# Nanobody variants against a putative pterin-4-alpha-carbinolamine dehydratase

The target is a putative pterin-4-alpha-carbinolamine dehydratase from Actinomycetes.

Target sequence, possibly one domain of the protein: MSEKLTDQQVLDAGLTGWATHDDALHVRFDTGDFAKALALVDAIGAVAEELNHHPDLELGWGRVEVHLTSHDVGGITGRDLTLARRIDELATEAGVRASP

Starting nanobody, numbered sequentially along the chain: QVQLQESGGGLVQAGGSLRLSCTTSGRTSIIEIESWFRQAPGEEREFVGAISRSSGSTYYADSVKGRFTISRDNAKNTFYLQMNSLKTEDTAVYYCAAGYLEGARRAIDYLYWGQGTQVTVSS

Here is the predicted structure of the unmutated complex.
Amino acid sequence: MSEKLTDQQVLDAGLTGWATHDDALHVRFDTGDFAKALALVDAIGAVAEELNHHPDLELGWGRVEVHLTSHDVGGITGRDLTLARRIDELATEAGVRASP
Amino acid sequence: QVQLQESGGGLVQAGGSLRLSCTTSGRTSIIEIESWFRQAPGEEREFVGAISRSSGSTYYADSVKGRFTISRDNAKNTFYLQMNSLKTEDTAVYYCAAGYLEGARRAIDYLYWGQGTQVTVSS
Repeated sequence: MSEKLTDQQVLDAGLTGWATHDDALHVRFDTGDFAKALALVDAIGAVAEELNHHPDLELGWGRVEVHLTSHDVGGITGRDLTLARRIDELATEAGVRASP
Repeated sequence: QVQLQESGGGLVQAGGSLRLSCTTSGRTSIIEIESWFRQAPGEEREFVGAISRSSGSTYYADSVKGRFTISRDNAKNTFYLQMNSLKTEDTAVYYCAAGYLEGARRAIDYLYWGQGTQVTVSS
């Protein structure tokens, strides 16, 4: 059973570049062009299907914004942290940095 | 936080058996999956097997299937790796880990880790 995490538990996950607000994790990646943004979204989608846990995504020219929360508990759970870490891995592999 | 501590490592002859223990503490109610990984020198951590806290279902890497068994004692907050028919290639530092997603097999999927215990299998 998944439980809502405390702020300290989220911090301890080491998600540099992610912000926590509104009971959710948020990140923006600057990809430099639309093709890279689209490719990152496709990769995130594949991981979301693998983990059976899905983000909200916003795709624009040269950017991807990601919003993670667990609606069944109304907050951040370990499922969100696991997906966030996989998304950071994909971004690193793509040479993309989180924007402040 | 969730803390994990391994014990039971050591030296054993090929063909022998060894049981590792991992005691969990802290806010363990947030954990769904508990696992064992191993790491030989110069290699990445390799998934060995896992057990679901809720269902008790287990799954294993092909290289250890049929030889290794994972079990859990809920009363002691402890899970085990029973290693039988040990081979020299099983020599590694063994780590216990905990995470949130049943079916997880990659080290990145596990958020909490023990410090490791050495298992050496001699010929």

All structures and changes in binding described here are computational predictions rather than experimental observations.

## Round 1: p.Tyr100Thr and p.Tyr110Asn

Together, the CDR3 swaps p.Tyr100Thr and p.Tyr110Asn are predicted to diminish binding sharply relative to the start. Binder Tyr100 originally rests against target Gly78, while binder Tyr110 only grazes target Arg85. With both rings replaced by small polar groups, the nanobody cannot be placed reliably on the target, so its new contacts are unknown. This round cannot separate the two swaps, and neither is kept.

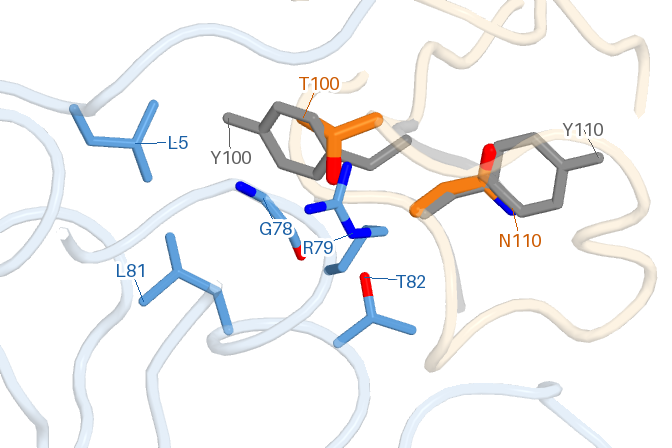
The p.Tyr100Thr and p.Tyr110Asn variant is laid onto the earlier pose, with old side chains in gray, new ones in orange, and target Leu5, Gly78, Arg79, Leu81 and Thr82 in blue. Here and below, any dashes link polar atoms that lie close in one sampled model; the discussion ignores those that don't recur across predictions.

## Round 2: p.Tyr100Gly

On its own, p.Tyr100Gly underperforms the start by a wide margin in silico. It removes the side chain that lies on target Gly78, and again no dependable pose emerges. A glycine in a helix leaves an exposed patch that a flat ring can cover, which may be the job of binder Tyr100. The start remains the best design so far.

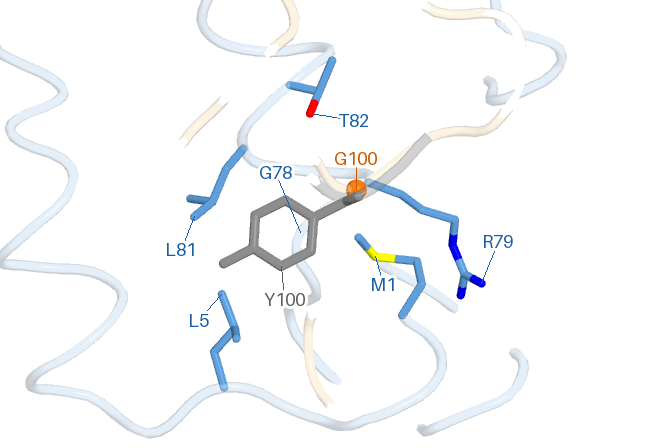
The p.Tyr100Gly swap is shown with target Met1, Leu5, Gly78, Arg79, Leu81 and Thr82.

## Round 3: p.Ile30Gly and p.Leu111Met

Combining p.Ile30Gly in CDR1 with p.Leu111Met in CDR3 is expected to help. Binder Ile30 sits against target Glu3 and Leu5, whereas Gly30 only brushes Glu3. Binder Met111 keeps the leucine's contacts with target Leu81 and Arg85 and adds a backbone hydrogen bond to Arg85.

Other backbone hydrogen bonds appear, from binder Val2 to target Asp12 and from binder Arg27 and Ser29 to target Gln9. Meanwhile, binder Leu101 and Ile108 lose contact with target Arg79 and Arg86, respectively. Glycine may let CDR1 settle against the target's first helix, but the gain cannot be assigned to either swap alone. Both are carried forward.

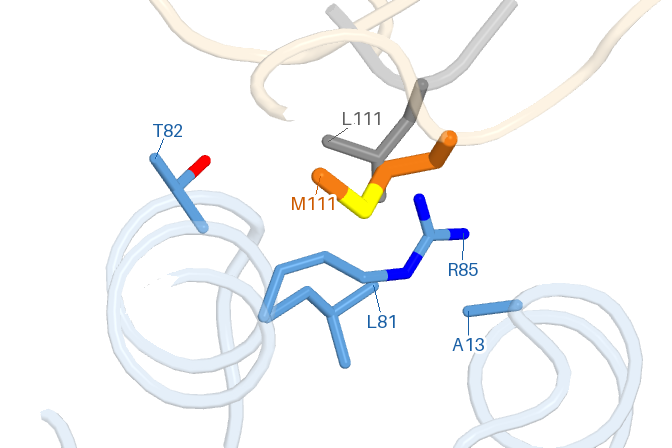
The p.Leu111Met swap is shown with target Ala13, Leu81, Thr82 and Arg85.

## Round 4: p.Arg106Glu

The CDR3 charge reversal p.Arg106Glu is computed to be favorable. Binder Arg106 forms a salt bridge with target Glu89 but also lies near the positive charge of target Arg86. Glu106 makes no lasting contact, so the benefit may come from relieving that repulsion.

Binder Ile108 regains contact with target Arg86, and binder Arg27 now leans on target Gln8 and forms a salt bridge with Asp12. The backbone hydrogen bonds from binder Val2 and Arg27 disappear, as does the contact of binder Leu101 with target Leu51. This variant becomes the best design so far.

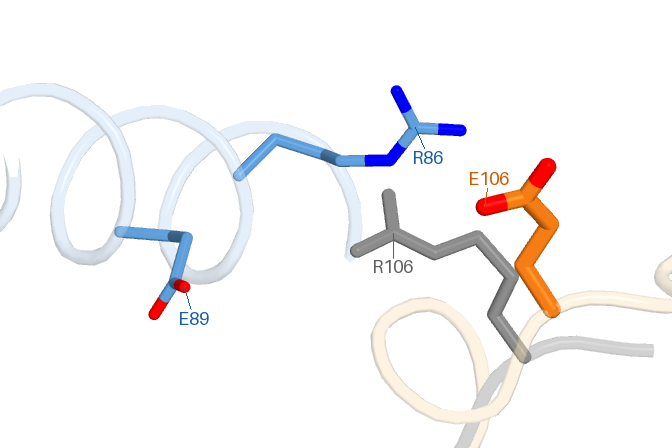
The p.Arg106Glu swap appears beside target Arg86 and Glu89.

## Round 5: p.Arg27Gln

In CDR1, p.Arg27Gln is expected to hurt badly. Binder Arg27 lies along target Gln8 and Gln9 and pairs with Asp12, while glutamine retains only the Gln9 contact. Binder Ser29 also loses a hydrogen bond to target Gln9, and binder Met111 and Tyr112 leave target Ala13, although Met111 picks up target Thr82. Arginine's reach and charge together seem to steady the binder along this helix, and Arg27 stays.

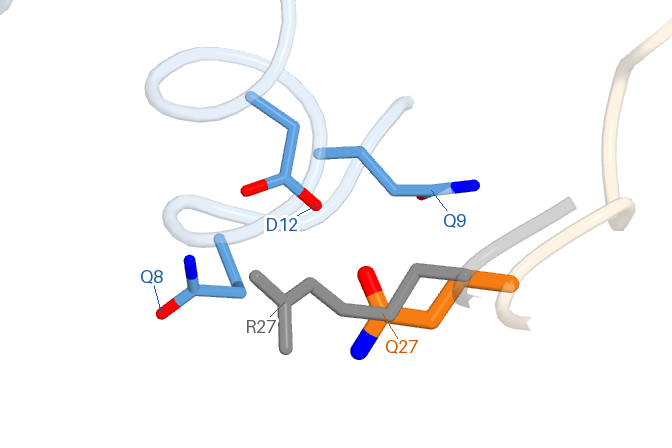
Target Gln8, Gln9 and Asp12 are drawn around p.Arg27Gln.

## Round 6: p.Tyr110Phe

Removing a CDR3 hydroxyl through p.Tyr110Phe is computed to be strongly unfavorable. Either ring only skims target Arg85, and the one contact lost is between binder Tyr112 and target Ala13. These contacts do not explain so large a drop. The hydroxyl might support the loop's own shape, but that is conjecture. The swap is dropped.

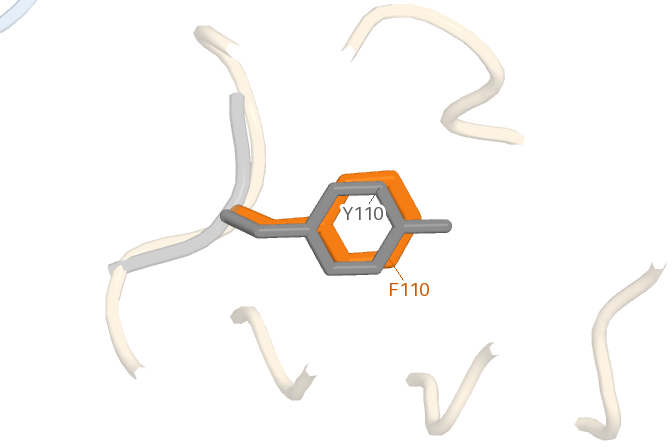
The p.Tyr110Phe swap is shown with no target residue near enough to be drawn.

## Round 7: p.Ser29Ala

With p.Ser29Ala in CDR1, the nanobody underperforms the best design so far in silico. Binder Ser29 hydrogen-bonds to target Gln9 through both backbone and side chain, and alanine can keep only the backbone bond. Neighboring Gly30 also loses its backbone hydrogen bond to target Glu3. The small hydroxyl probably helps pin this stretch of loop in place, and serine is retained.

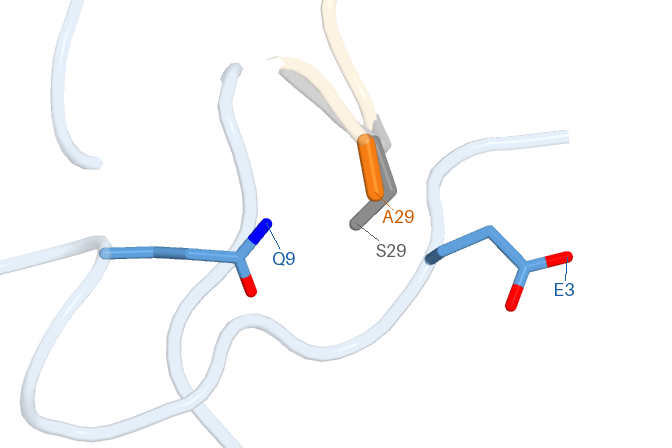
The p.Ser29Ala swap appears beside target Glu3 and Gln9.

## Round 8: p.Arg27Lys and p.Ser29Met

The CDR1 pair p.Arg27Lys and p.Ser29Met is predicted to diminish binding greatly. Beforehand, binder Arg27 contacts target Gln8, Gln9 and Asp12, and binder Ser29 hydrogen-bonds to Gln9. The variant's placement is too uncertain to assign contacts. Lysine keeps the charge but lacks arginine's broad hydrogen-bonding head, and methionine has no hydroxyl, so either or both could be responsible. Neither is kept.

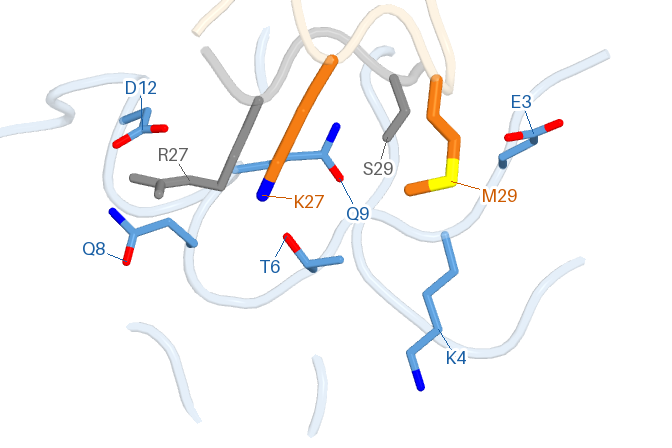
The p.Arg27Lys and p.Ser29Met swaps are shown with target Glu3, Lys4, Thr6, Gln8, Gln9 and Asp12.

## Round 9: p.Met111Phe

In CDR3, p.Met111Phe is predicted to boost binding substantially. Binder Met111 touches target Ala13, Leu81 and Arg85, and phenylalanine keeps these partners while also reaching Thr82. Binder Leu101 returns to target Leu51 and binder Ile108 gains a backbone hydrogen bond to target Arg85, though binder Tyr100 loses contact with target Leu5.

A broad, rigid ring plausibly fills this largely nonpolar site between helices better than a flexible methionine does. The Phe111 variant becomes the best design so far.

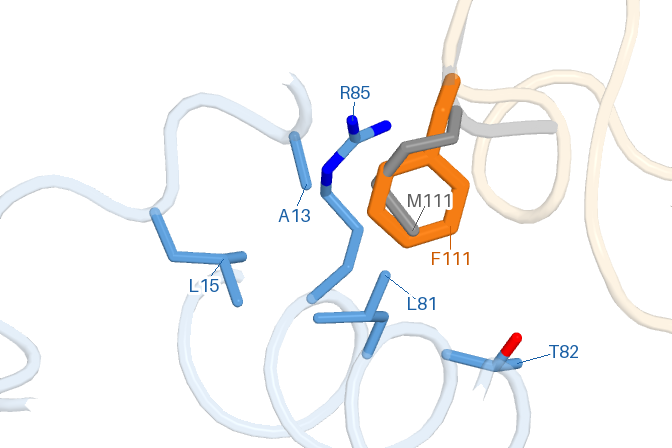
Target Ala13, Leu15, Leu81, Thr82 and Arg85 are drawn around p.Met111Phe.

## Round 10: p.Tyr100Asn

The CDR3 swap p.Tyr100Asn is expected to hurt severely. Binder Tyr100 covers target Gly78 and Leu81 at this stage, and with asparagine there is no trustworthy pose. As with glycine earlier, a small side chain seems unable to stand in for the ring on this patch. Tyrosine stays.

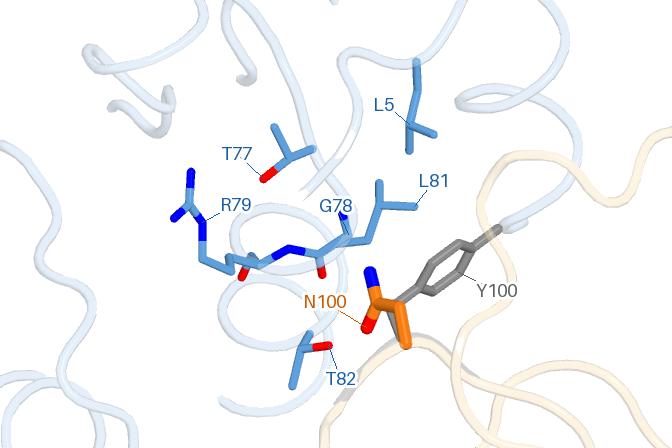
The p.Tyr100Asn variant is laid onto the earlier pose beside target Leu5, Thr77, Gly78, Arg79, Leu81 and Thr82.

## Round 11: p.Arg27Asn and p.Tyr100Phe

A variant carrying p.Arg27Asn and p.Tyr100Phe underperforms in silico. Binder Phe100 preserves the tyrosine's contacts with target Gly78 and Leu81. Binder Asn27, however, only grazes target Thr6 and Gln9, giving up arginine's packing and its salt bridge with Asp12. Binder Tyr112 comes away from target Asp12 and Ala13, while binder Glu32 gains a hydrogen bond to the backbone of target Met1.

The contacts suggest position 27 as the costlier change, but neither swap is tested alone. Both are discarded.

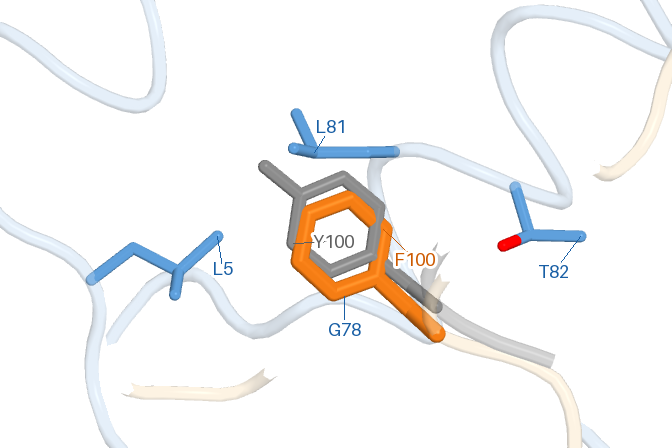
The p.Tyr100Phe swap is shown with target Leu5, Gly78, Leu81 and Thr82.

## Round 12: p.Arg27His and p.Gly30Tyr

Introducing p.Arg27His and p.Gly30Tyr into CDR1 is computed to be highly unfavorable. Binder His27 scarcely reaches target Gln9 and makes no salt bridge with Asp12. Binder Tyr30 lies against target Glu3, Leu5 and Gln9, replacing glycine's backbone hydrogen bond to Glu3. Binder Ser29 loses a hydrogen bond to target Gln9, and binder Tyr112 leaves target Asp12 and Ala13. The added packing apparently cannot offset these losses, though each swap's share is unknown. Neither goes forward.

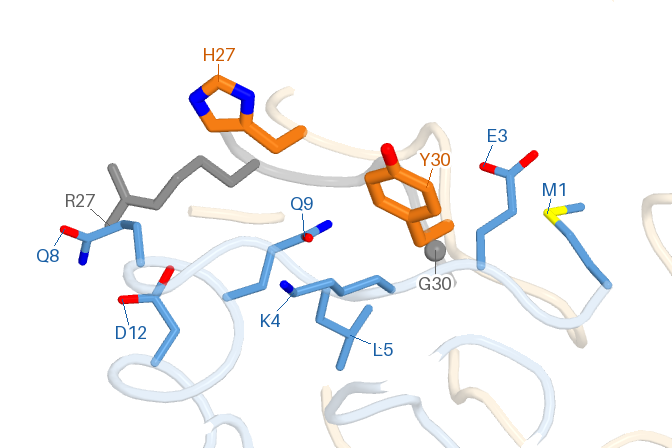
The p.Arg27His and p.Gly30Tyr swaps appear with target Met1, Glu3, Lys4, Leu5, Gln8, Gln9 and Asp12.

## Round 13: p.Ile108Gln

The polar CDR3 swap p.Ile108Gln is predicted to diminish binding. Binder Ile108 nestles among target Arg85, Arg86 and Glu89, with a backbone hydrogen bond to Arg85. Glutamine keeps that bond and the other partners but no longer packs against Arg85. These charged target residues have nonpolar stems, which probably suit a compact hydrophobic neighbor. Isoleucine is retained.

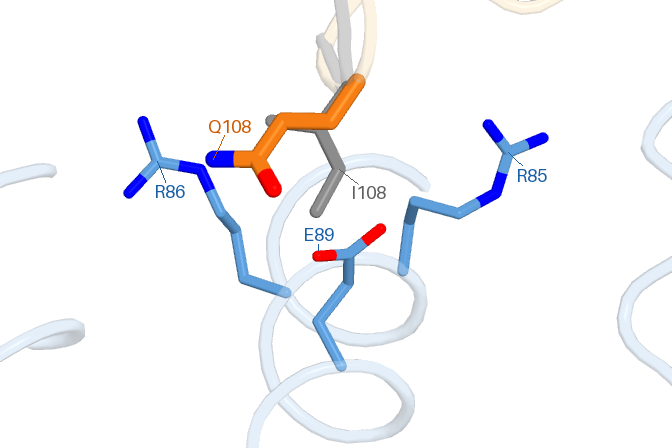
Target Arg85, Arg86 and Glu89 are drawn around p.Ile108Gln.

## Round 14: p.Ile108Phe

At the same position, p.Ile108Phe is expected to hurt. The ring touches target Arg85, Arg86 and Glu89 as isoleucine does, but the backbone hydrogen bond to Arg85 is lost. Its extra bulk may hold the binder's main chain away from the helix, suggesting that size matters here as well as hydrophobicity. The swap is not kept.

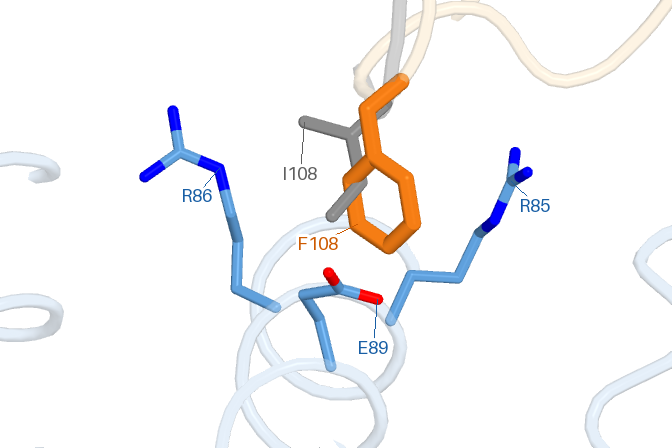
The p.Ile108Phe swap appears beside target Arg85, Arg86 and Glu89.

## Round 15: p.Leu101Gln

The CDR3 swap p.Leu101Gln is computed to be unfavorable. Binder Leu101 spans target Leu51 and Thr82, whereas glutamine touches only Thr82. A polar amide is presumably a poorer partner for the target's leucine than another hydrocarbon side chain. The best design so far is unchanged.

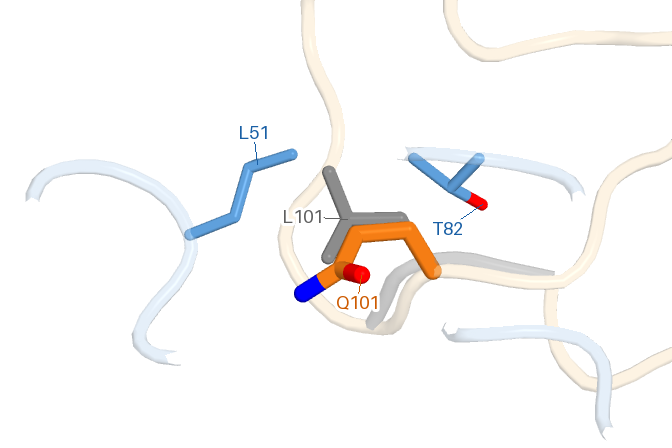
The p.Leu101Gln swap is shown with target Leu51 and Thr82.

## Round 16: p.Arg27Asp

With the CDR1 charge reversal p.Arg27Asp, the design underperforms in silico. Binder Asp27 still touches target Gln9 but loses Gln8 and the salt bridge with Asp12. Binder Tyr112 leaves target Asp12 and Ala13, while binder Gln1 moves against Asp12.

The penalty is milder than that of neutral glutamine in round 5, albeit in a different background, so charge alone does not order the replacements. Losing arginine's long reach to target Asp12 is the likelier common cost. Arg27 stays.

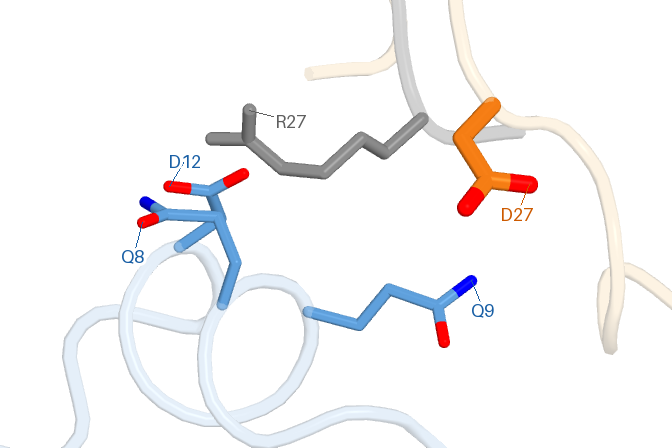
Target Gln8, Gln9 and Asp12 are drawn around p.Arg27Asp.

## Round 17: p.Asp109Glu

Lengthening a CDR3 acid through p.Asp109Glu is predicted to diminish binding steeply. Both side chains form a salt bridge with target Arg86, but glutamate also meets target Thr82 and approaches the negative charge of target Glu50. Packing is lost between binder Arg27, Leu101 and Ile108 and target Gln9, Leu51 and Arg86, respectively. The extra methylene seems to introduce repulsion and disturb the wider fit. Aspartate is retained.

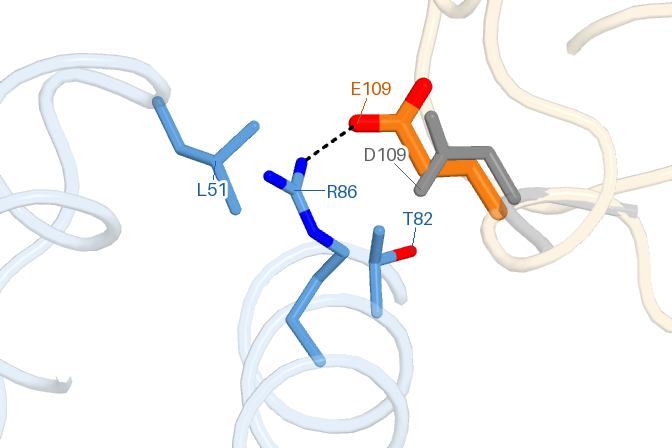
The p.Asp109Glu swap appears beside target Leu51, Thr82 and Arg86.

## Round 18: p.Ser29Met

By itself, p.Ser29Met is expected to hurt. Binder Met29 keeps the backbone hydrogen bond to target Gln9 and rests against Glu3 and Gln9, but it lacks serine's side-chain bond. As with alanine, the missing hydroxyl is the likely cost, and added bulk does not repay it. The swap is dropped.

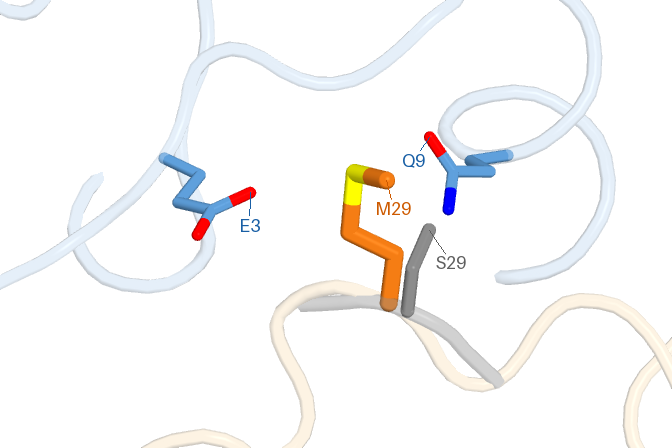
The p.Ser29Met swap is shown with target Glu3 and Gln9.

## The best design overall

The round 9 variant ranks highest and far outperforms the start in silico, with a confidently predicted interface. It carries p.Ile30Gly, p.Arg106Glu and p.Leu111Phe, the last reached by way of methionine.

Final sequence: QVQLQESGGGLVQAGGSLRLSCTTSGRTSGIEIESWFRQAPGEEREFVGAISRSSGSTYYADSVKGRFTISRDNAKNTFYLQMNSLKTEDTAVYYCAAGYLEGAREAIDYFYWGQGTQVTVSS

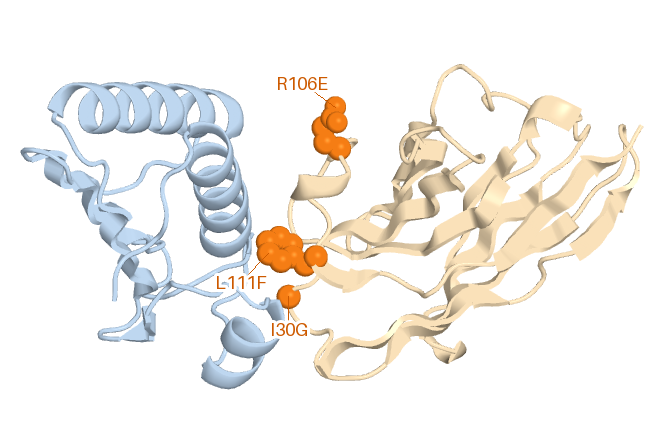
The whole final complex is shown with the target in pale blue, the binder in pale orange and the side chains that differ from the start as orange spheres.

## What this target wants from a binder

The predictions favor a CDR3 that lays nonpolar side chains along the target helix spanning Gly78 to Glu89. That means an aromatic ring at binder position 100 over target Gly78 and Leu81, leucine at 101 against target Leu51, isoleucine at 108 among the charged residues' stems, and phenylalanine at 111 reaching across to target Ala13, which binder Tyr112 also touches. They also favor a short acid at 109 for target Arg86, glutamate over arginine at 106, and tyrosine at 110 despite its minimal contact.

In CDR1, they favor Arg27 for its salt bridge with target Asp12 and Ser29 for its hydrogen bonds to target Gln9. Binder Gly30 fits this arrangement, although its effect is never isolated.

The predictions argue against small residues at binder position 100, glutamine at 101 or 108, added bulk at 108 or 109, replacing Arg27, and removing the hydroxyl at 29 or 110.